The target is a polyketide cyclase/dehydrase/lipid transport protein from Betaproteobacteria.

Target sequence: MPQFVEVQHQQWIAASPATVRAQFADLDHHIQANVHPKLHFQVLERQASSARYVQEVRLLGIKQRDVFERRIEADGSMLDRSVEGFNAGGSLQFRFLPEMQSGRAGTLVDIVIRLPLPPMIGGLLRPLLAAQIRKELTVAALEDRDDIERRGYPRAQPGARMNFRSSANAASGSSRQAP

Starting nanobody, numbered sequentially rather than by an antibody scheme: EVQLVESGGGVVQPGGSLRLSCAASGFTFSKNVMYWYRQAAGIERELIASISTRGKPQYVDSVKGRFTISRDNSENTMYLQMNSLRAEDTGLYYCAKVGSSDNPVYDFYPYAFLVWGQGTLVTVSS

In silico complex, binder last:
């Protein structure tokens, strides 16, 4: 049976949960603004509460390519499952929690990554792999924070600001879906 | 079904006090972080206070020192004691929680992951 490594990271961001979730879901923006320089995305499908996309990353000279399916879960979390590729069977789960820090309202992004271990990785190497995954996750979460807090997502352009919200909806599907 | 019912709002003079209550049902109250929001006319709802499952409060600067959030897990109730009220505190006050697997999120816009009460009106006027 395949074994998994699970890593959690929490990232506070000084923006509303609606804004932070929109930015995390906005795959077109992540591509256009190169939010994560190490990652390359290609959107395959969009639907109201789901998406299907390719993610590629090169780590330690190894190209990792996965096809992810993203869904909005019943608890409001965003779940990305790898259905094909290097980390097939793995997942990322995102929760966007209202949280105050230093008297400022914001969002705590709770991120859980669950990745399969290669069959030949023993228990001794699991902690080293977990540490590397946490390092990469932390860097990526800080890149999203900087994109929101310092680079001004959604971007402040007179005419483009209104179109910018349409782009966020397209990446996550419809922003409103009746039950 | 999840219900959050706010009460205790009213009309007070500046410098006055009110105590708001949020009666909760339909979920495990003690396992949920609880939040107070307020909404003034023409403004989006703003988070003003939260209280962790262990009772640790947090506040935005605009209410810190004047408002006190508390919870009673045995009565499934959260409170907001509001002192030294100002005209800018006028608005609808809502309690809220984050959705969960046993409490599905029903409203995806603009606060897709929050469950709300109906609100209680606080008016601070001279």
């Amino acid at each position: 049976m395949p074994q998994f490594v699970e890593v959690q990271h929490q990232q506070w961001i000084a923006a509303s949960p609606a804004t932070v979730r929109a930015q995390f879901a906005d795959l077109d923006h992540h591509i256009q603004a190169n939010v994560h320089p190490k990652l390359h995305f290609q959107v395959l499908e969009r639907q109201a509460s789901s998406a299907r996309y390719v993610q590629e990353v090169r780590l330690l000279g190894i190209k990792q390519r996965d096809v992810f399916e993203r869904r909005i879960e019943a608890d409001g979390s965003m779940l990305d499952r790898s259905v094909e590729g290097f980390n097939a069977g793995g997942s990322l789960q995102f929760r966007f929690l209202p949280e105050m820090q230093s008297g400022r309202a914001g969002t705590l992004v709770d991120i859980v990554i669950r990745l399969p271990l290669p069959p030949m990785i023993g228990g001794l190497l699991r902690p080293l792999l977990a540490a590397q995954i946490r390092k990469e996750l932390t860097v990526a979460a800080l890149e999203d924070r900087d994109d929101i807090e310092r680079r001004g997502y959604p971007r402040a352009q007179p005419g483009a600001r209104m179109n910018f919200r349409s782009s966020a909806n397209a990446a996550s599907g419809s922003s409103r879906q009746a039950p | 079904e999840v219900q959050l019912v706010e009460s205790g709002g009213g009309v007070v003079q500046p410098g006055g006090s009110l105590r708001l209550s949020c009666a909760a049902s339909g979920f495990t109250f003690s396992k949920n972080v609880m939040y107070w929001y307020r909404q003034a006319a023409g403004i989006e709802r703003e988070l003003i206070a939260s209280i962790s499952t262990r009772g640790k409060p947090q506040y935005v600067d605009s209410v810190k020192g004047r408002f006190t959030i508390s919870r009673d897990n045995s009565e499934n109730t959260m409170y907001l004691q509001m002192n030294s009220l100002r005209a800018e505190d006028t608005g609808l006050y809502y309690c809220a929680k984050v959705g969960s697997s046993d409490n599905p999120v029903y409203d995806f816009y603009p606060y897709a992951f929050l469950v709300w009460g109906q609100g209680t009106l606080v008016t601070v006027s001279s």

All structures and outcomes here come from computed predictions, not from measurements.

The first mutant changes the nanobody's Q to Y at position 58 and P to V at position 104. For binding the target, the pair is predicted to be strongly detrimental. In the starting design, Q58 in CDR2 rests against target M100, while P104 in CDR3 grazes target A74. The mutant cannot be placed reliably on the target. An aromatic ring may crowd M100, but either edit could be responsible, and the start remains the working design.

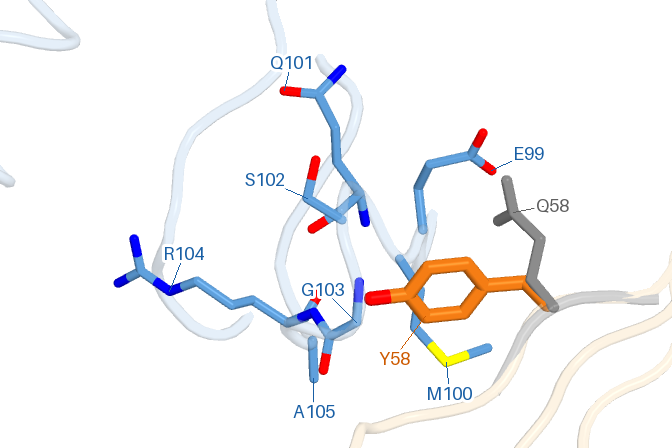
Q to Y at position 58, overlaid on the earlier pose near target M100 and G103, with the old side chain gray, the new one orange and target residues blue. Only one of the repeated predictions is pictured each time, with dashes for its possible hydrogen bonds; the text follows the consensus of the predictions, so the two can differ.

With V to I at position 98 and L to V at position 114, the modelled nanobody binds about as favorably as the working design. Both sites lie in CDR3. Isoleucine keeps valine's contacts with target L97 and P98, whereas the shorter V114 loses hold of P98. The binder shifts and its F108 meets target I72, perhaps offsetting that loss. Neither edit is kept.

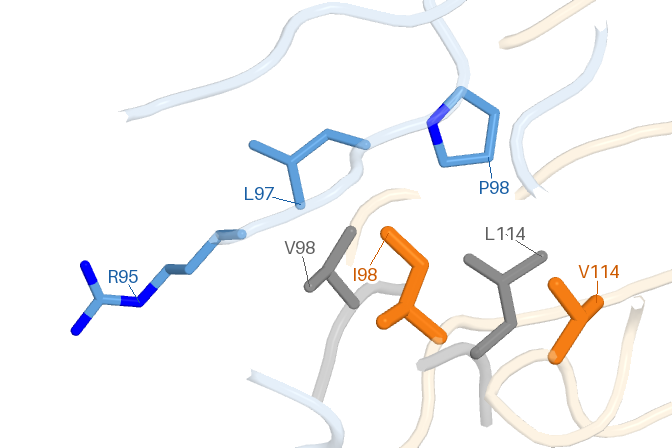
V to I at position 98 and L to V at position 114, beside target R95, L97 and P98.

Changing Y to T at position 59 and A to D at position 112 likely diminishes binding, according to the model. Y59 in CDR2 only brushes target M100 and G103, and A112 in CDR3 only brushes target R21. Aspartate might pair with that arginine, but no dependable arrangement emerges to show it. These light contacts do not explain the decline, and both edits are dropped.

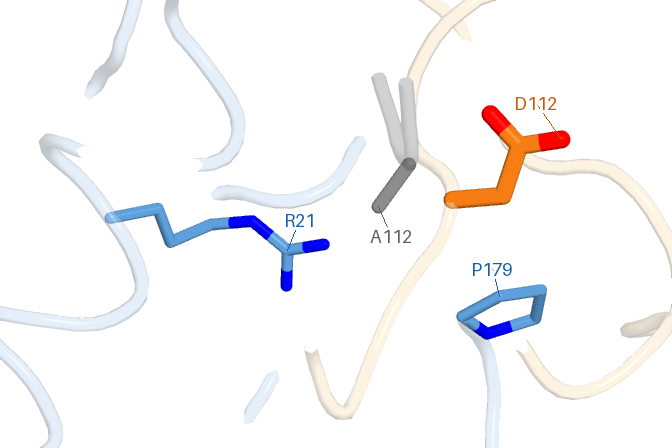
A to D at position 112, near target R21 and P179.

The combination of Y to W at position 35 and Q to I at position 58 is computed to be very harmful to binding. Y35 in CDR1 lies against target P98 and hydrogen-bonds to its backbone. Tryptophan is larger and lacks the hydroxyl, while isoleucine puts a branched side chain near target M100. Either could spoil the fit, though the mutant's placement is too uncertain to tell. The working design stands.

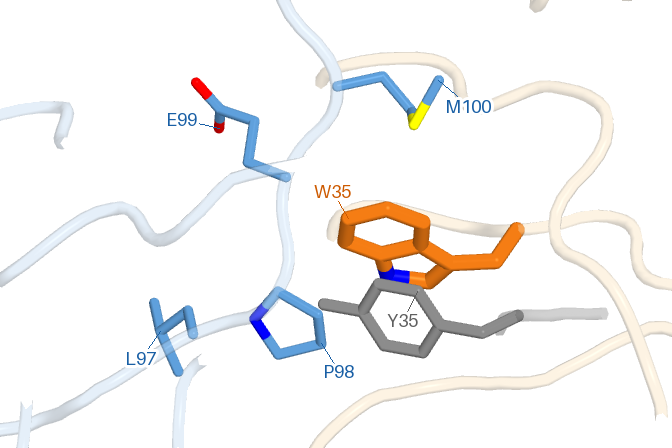
Y to W at position 35, beside target L97 through M100.

In simulations of the complex, the mutant with G to L at position 99 and F to Y at position 113 is predicted to bind less favorably than the working design. F113 in CDR3 sits against target R21, G76 and F96, but here the tyrosine retains only R21. L99 stays at the fringe near target D75, while the binder moves and its V98 separates from target P98. The lost packing plausibly accounts for the decline, and the pair is set aside.

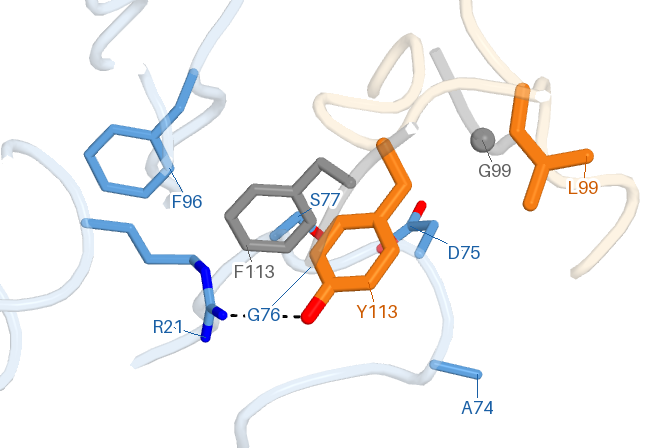
F to Y at position 113 and G to L at position 99, with target R21, D75, G76 and F96.

On its own, F to Y at position 113 likely has little effect on predicted binding. The tyrosine gives up target F96 but hydrogen-bonds to the backbones of target P17 and A18 and lies against P17, R21 and G76. As the binder resettles, its F108 reaches target A48, S49 and I72. The previous decline therefore points to leucine 99, at least alongside this tyrosine. The working design retains F113.

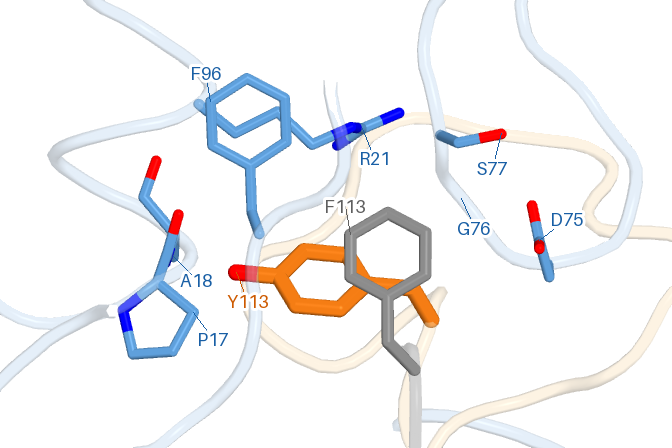
F to Y at position 113, among target P17, A18, R21, G76 and F96.

As far as predicted binding goes, L to Y at position 114 is detrimental. L114 joins the binder's Y35, L47 and V98 around the nonpolar ring of target P98. With tyrosine there, the model finds no convincing complex. A long, rigid ring with a polar tip may fit this shared space poorly, and leucine stays.

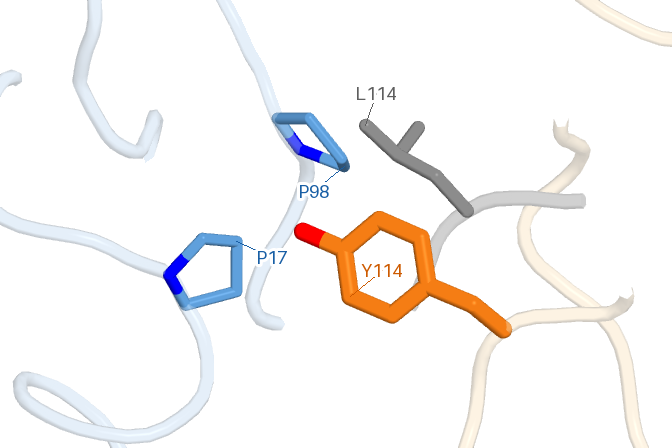
L to Y at position 114, near target P17 and P98.

The mutant with G to P at position 99 and Y to D at position 106 is computed to bind more favorably than the working design. Position 99 still only skims target D75, and neither residue at 106 makes a lasting contact. The binder shifts, however, bringing its P104 against target A74 and its F108 against target S49. Proline restricts the backbone and aspartate suits exposure to water, so either might favor a useful CDR3 shape. Both enter the working design.

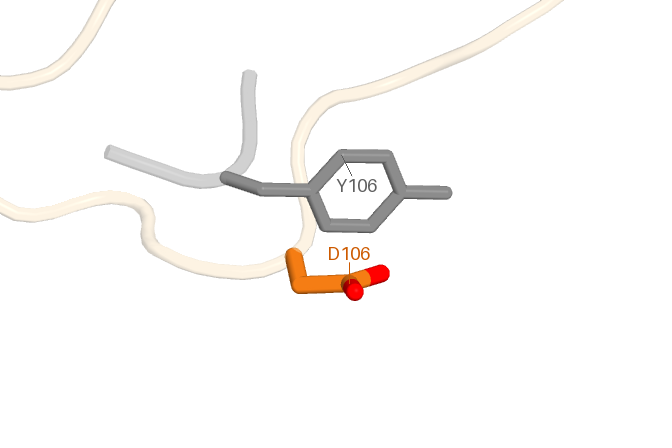
Y to D at position 106, with the old binder overlaid on the new pose and no target residue close enough to draw.

From what the model says, Q to F at position 58 with Y to L at position 111 likely weakens binding severely. In the working design, Q58 contacts target M100 and Y111 in CDR3 leans on target Q177. The mutant has no trustworthy placement and is discarded. A hydrophobic replacement at 58 again accompanies a large loss, but removing the ring at 111 could matter as much.

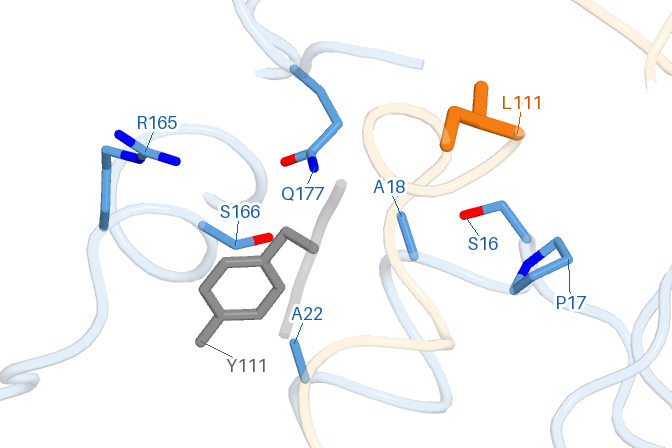
Y to L at position 111, overlaid on the earlier pose near target A18, R165 and Q177.

The single edit of S to E at position 50 is expected to be highly detrimental to binding. This small CDR2 serine lies just within reach of target M100, and the glutamate mutant yields no clear binding mode. A longer, charged side chain may be hard to bury here and may also be repelled by target E99. Serine is retained.

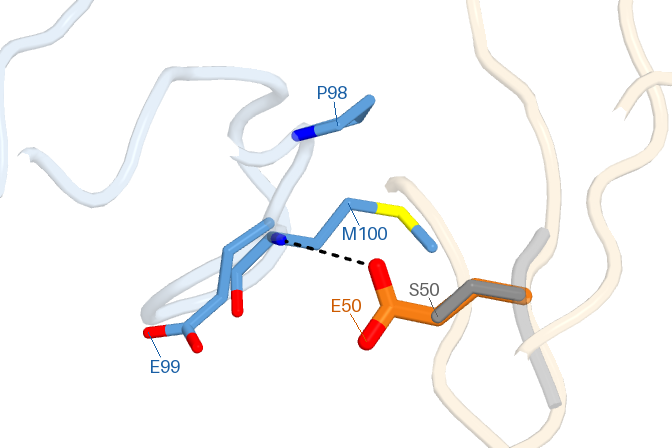
S to E at position 50, facing target P98, E99 and M100.

With Y to D at position 35, the modelled nanobody binds far less favorably than the working design. Aspartate offers no ring to cover target P98 and, when charged, cannot donate a hydrogen bond to its backbone. No reliable complex is obtained. Because this edit stands alone, it implicates position 35 directly, although lost packing and added charge cannot be separated. Tyrosine remains.

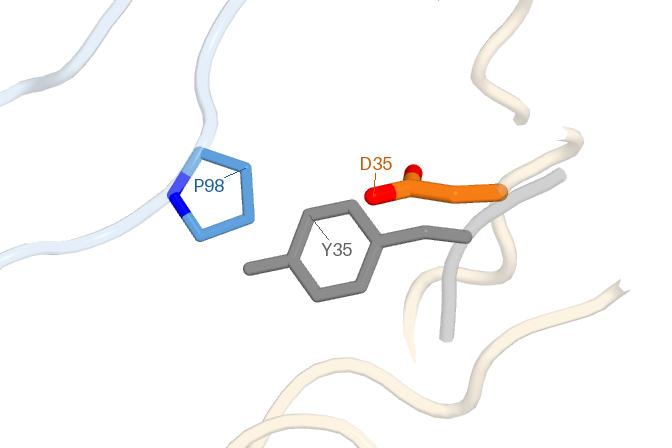
Y to D at position 35, next to target P98.

The model suggests that Q to T at position 58 leaves binding essentially unchanged. The shorter threonine only grazes target M100, where glutamine made fuller contact. Close packing from this position thus seems dispensable, at least with a small polar replacement. The working design keeps glutamine.

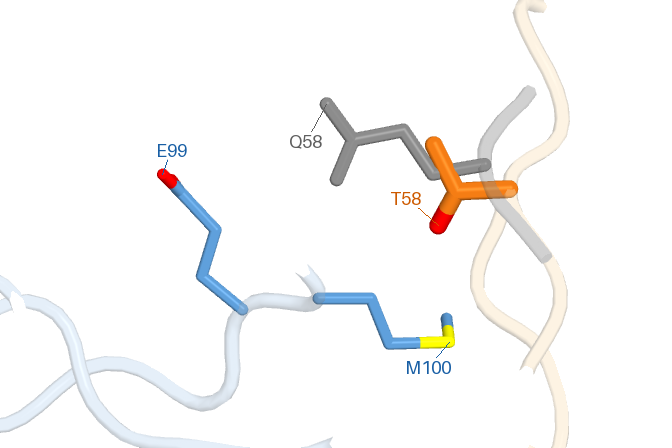
Q to T at position 58, beside target E99 and M100.

For binding the target, N to S at position 103 is predicted to be beneficial. Neither side chain makes a persistent target contact from this CDR3 site, so direct contacts do not explain the gain. The binder does shift, which may reflect a change in the loop's preferred shape. S103 joins the working design.

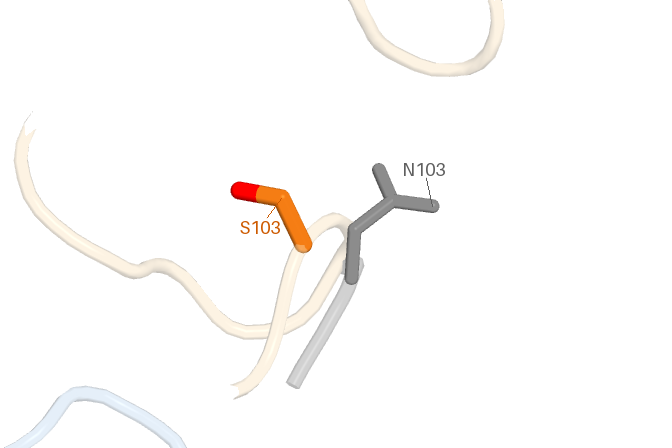
N to S at position 103, with no target residue near enough to draw.

In the modelled complex, the mutant carrying S to V at position 100 and Y to W at position 111 binds much less favorably than the working design. S100 in CDR3 lightly touches target A74 and D75, and Y111 now skims target A18 and R165. In the shifted mutant, valine keeps only its slight contact with D75 and tryptophan finds no stable partner. Such small losses hardly explain so large a drop, though added bulk may distort the loop. Neither edit is adopted.

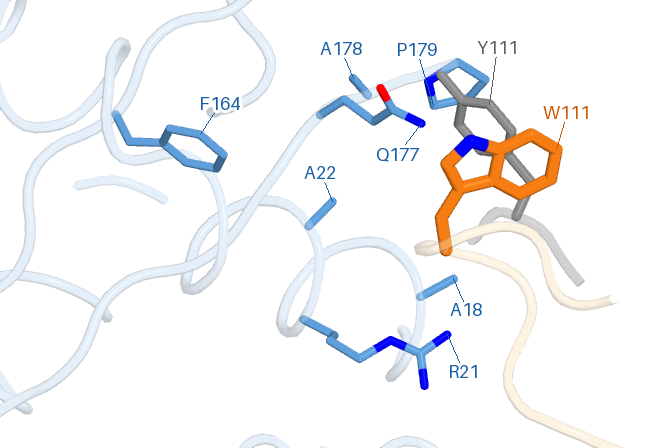
Y to W at position 111, with target A18, R21, F164 and Q177.

Changing P to S at position 110 together with F to Y at position 113 likely enhances binding, by the model's account. S110 remains at the edge of target A18 and R21. Y113 preserves phenylalanine's contacts with target P17, R21 and F96, adds A18, and hydrogen-bonds to the F96 backbone. As the binder adjusts, the backbones of its D107 and F108 form hydrogen bonds with target R21, and F108 gains contact with target S50. Tyrosine alone was neutral in an earlier background, so removing proline may let the loop accommodate it, though the intervening edits could also contribute. Both edits are carried forward.

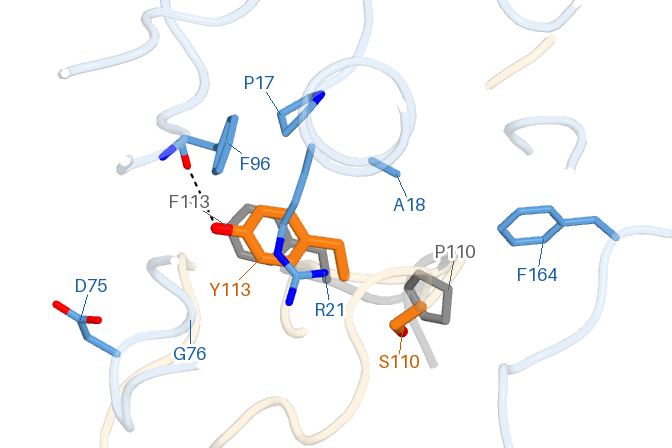
F to Y at position 113 and P to S at position 110, among target P17, A18, R21 and F96.

The edit of S to N at position 100 is computed to be neutral for binding. Asparagine makes the same glancing contacts with target A74 and D75 as serine, consistent with a peripheral site that accepts either polar side chain. Serine stays.

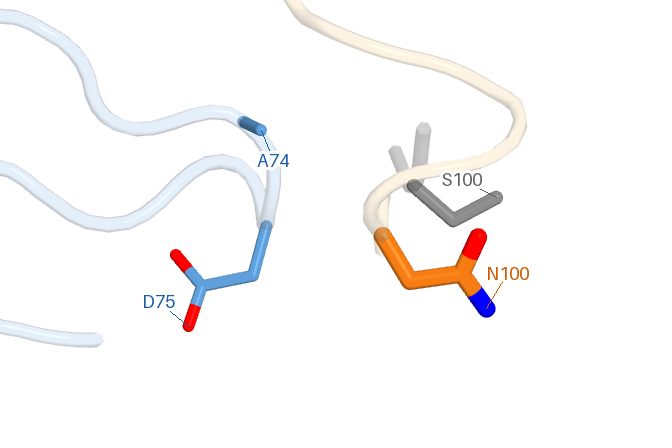
S to N at position 100, near target A74 and D75.

The best design overall carries G to P at position 99, N to S at position 103, Y to D at position 106, P to S at position 110 and F to Y at position 113. Its interface is confidently modelled, and its predicted binding is far better than that of the start.

Final sequence: EVQLVESGGGVVQPGGSLRLSCAASGFTFSKNVMYWYRQAAGIERELIASISTRGKPQYVDSVKGRFTISRDNSENTMYLQMNSLRAEDTGLYYCAKVPSSDSPVDDFYSYAYLVWGQGTLVTVSS

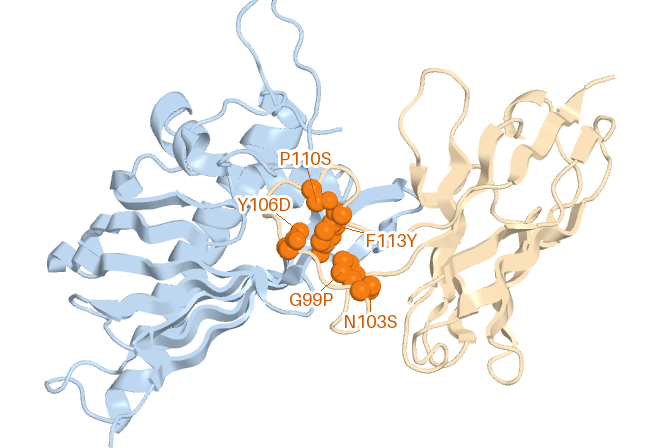
The whole final complex, with the target pale blue, the binder pale orange and the side chains that differ from the start as orange spheres.

The predictions favor a binder that surrounds target P98 with tyrosine at 35 and aliphatic side chains at 47, 98 and 114. Nearby, the binder's L47, Q58 and V60 cover target M100, and its D61 pairs backbone to backbone with target G103. CDR3 aromatics carry much of the rest: F108 lies among target A25, A48 to S50, R70 to I72 and M78; Y109 meets target A22, A25 and D26; Y111 meets target R165 and S166; and Y113 bridges target R21 and F96. The favored loop has serine at 103, proline at 99 paired with aspartate at 106, and serine at 110 paired with tyrosine at 113, with backbone groups available to target R21.

The clearest things to avoid are aspartate at 35, glutamate at 50 and tyrosine at 114, along with leucine at 99 in the presence of Y113. Large hydrophobic residues at 58 and replacements for Y111 also look unfavorable, although that evidence comes only from paired edits.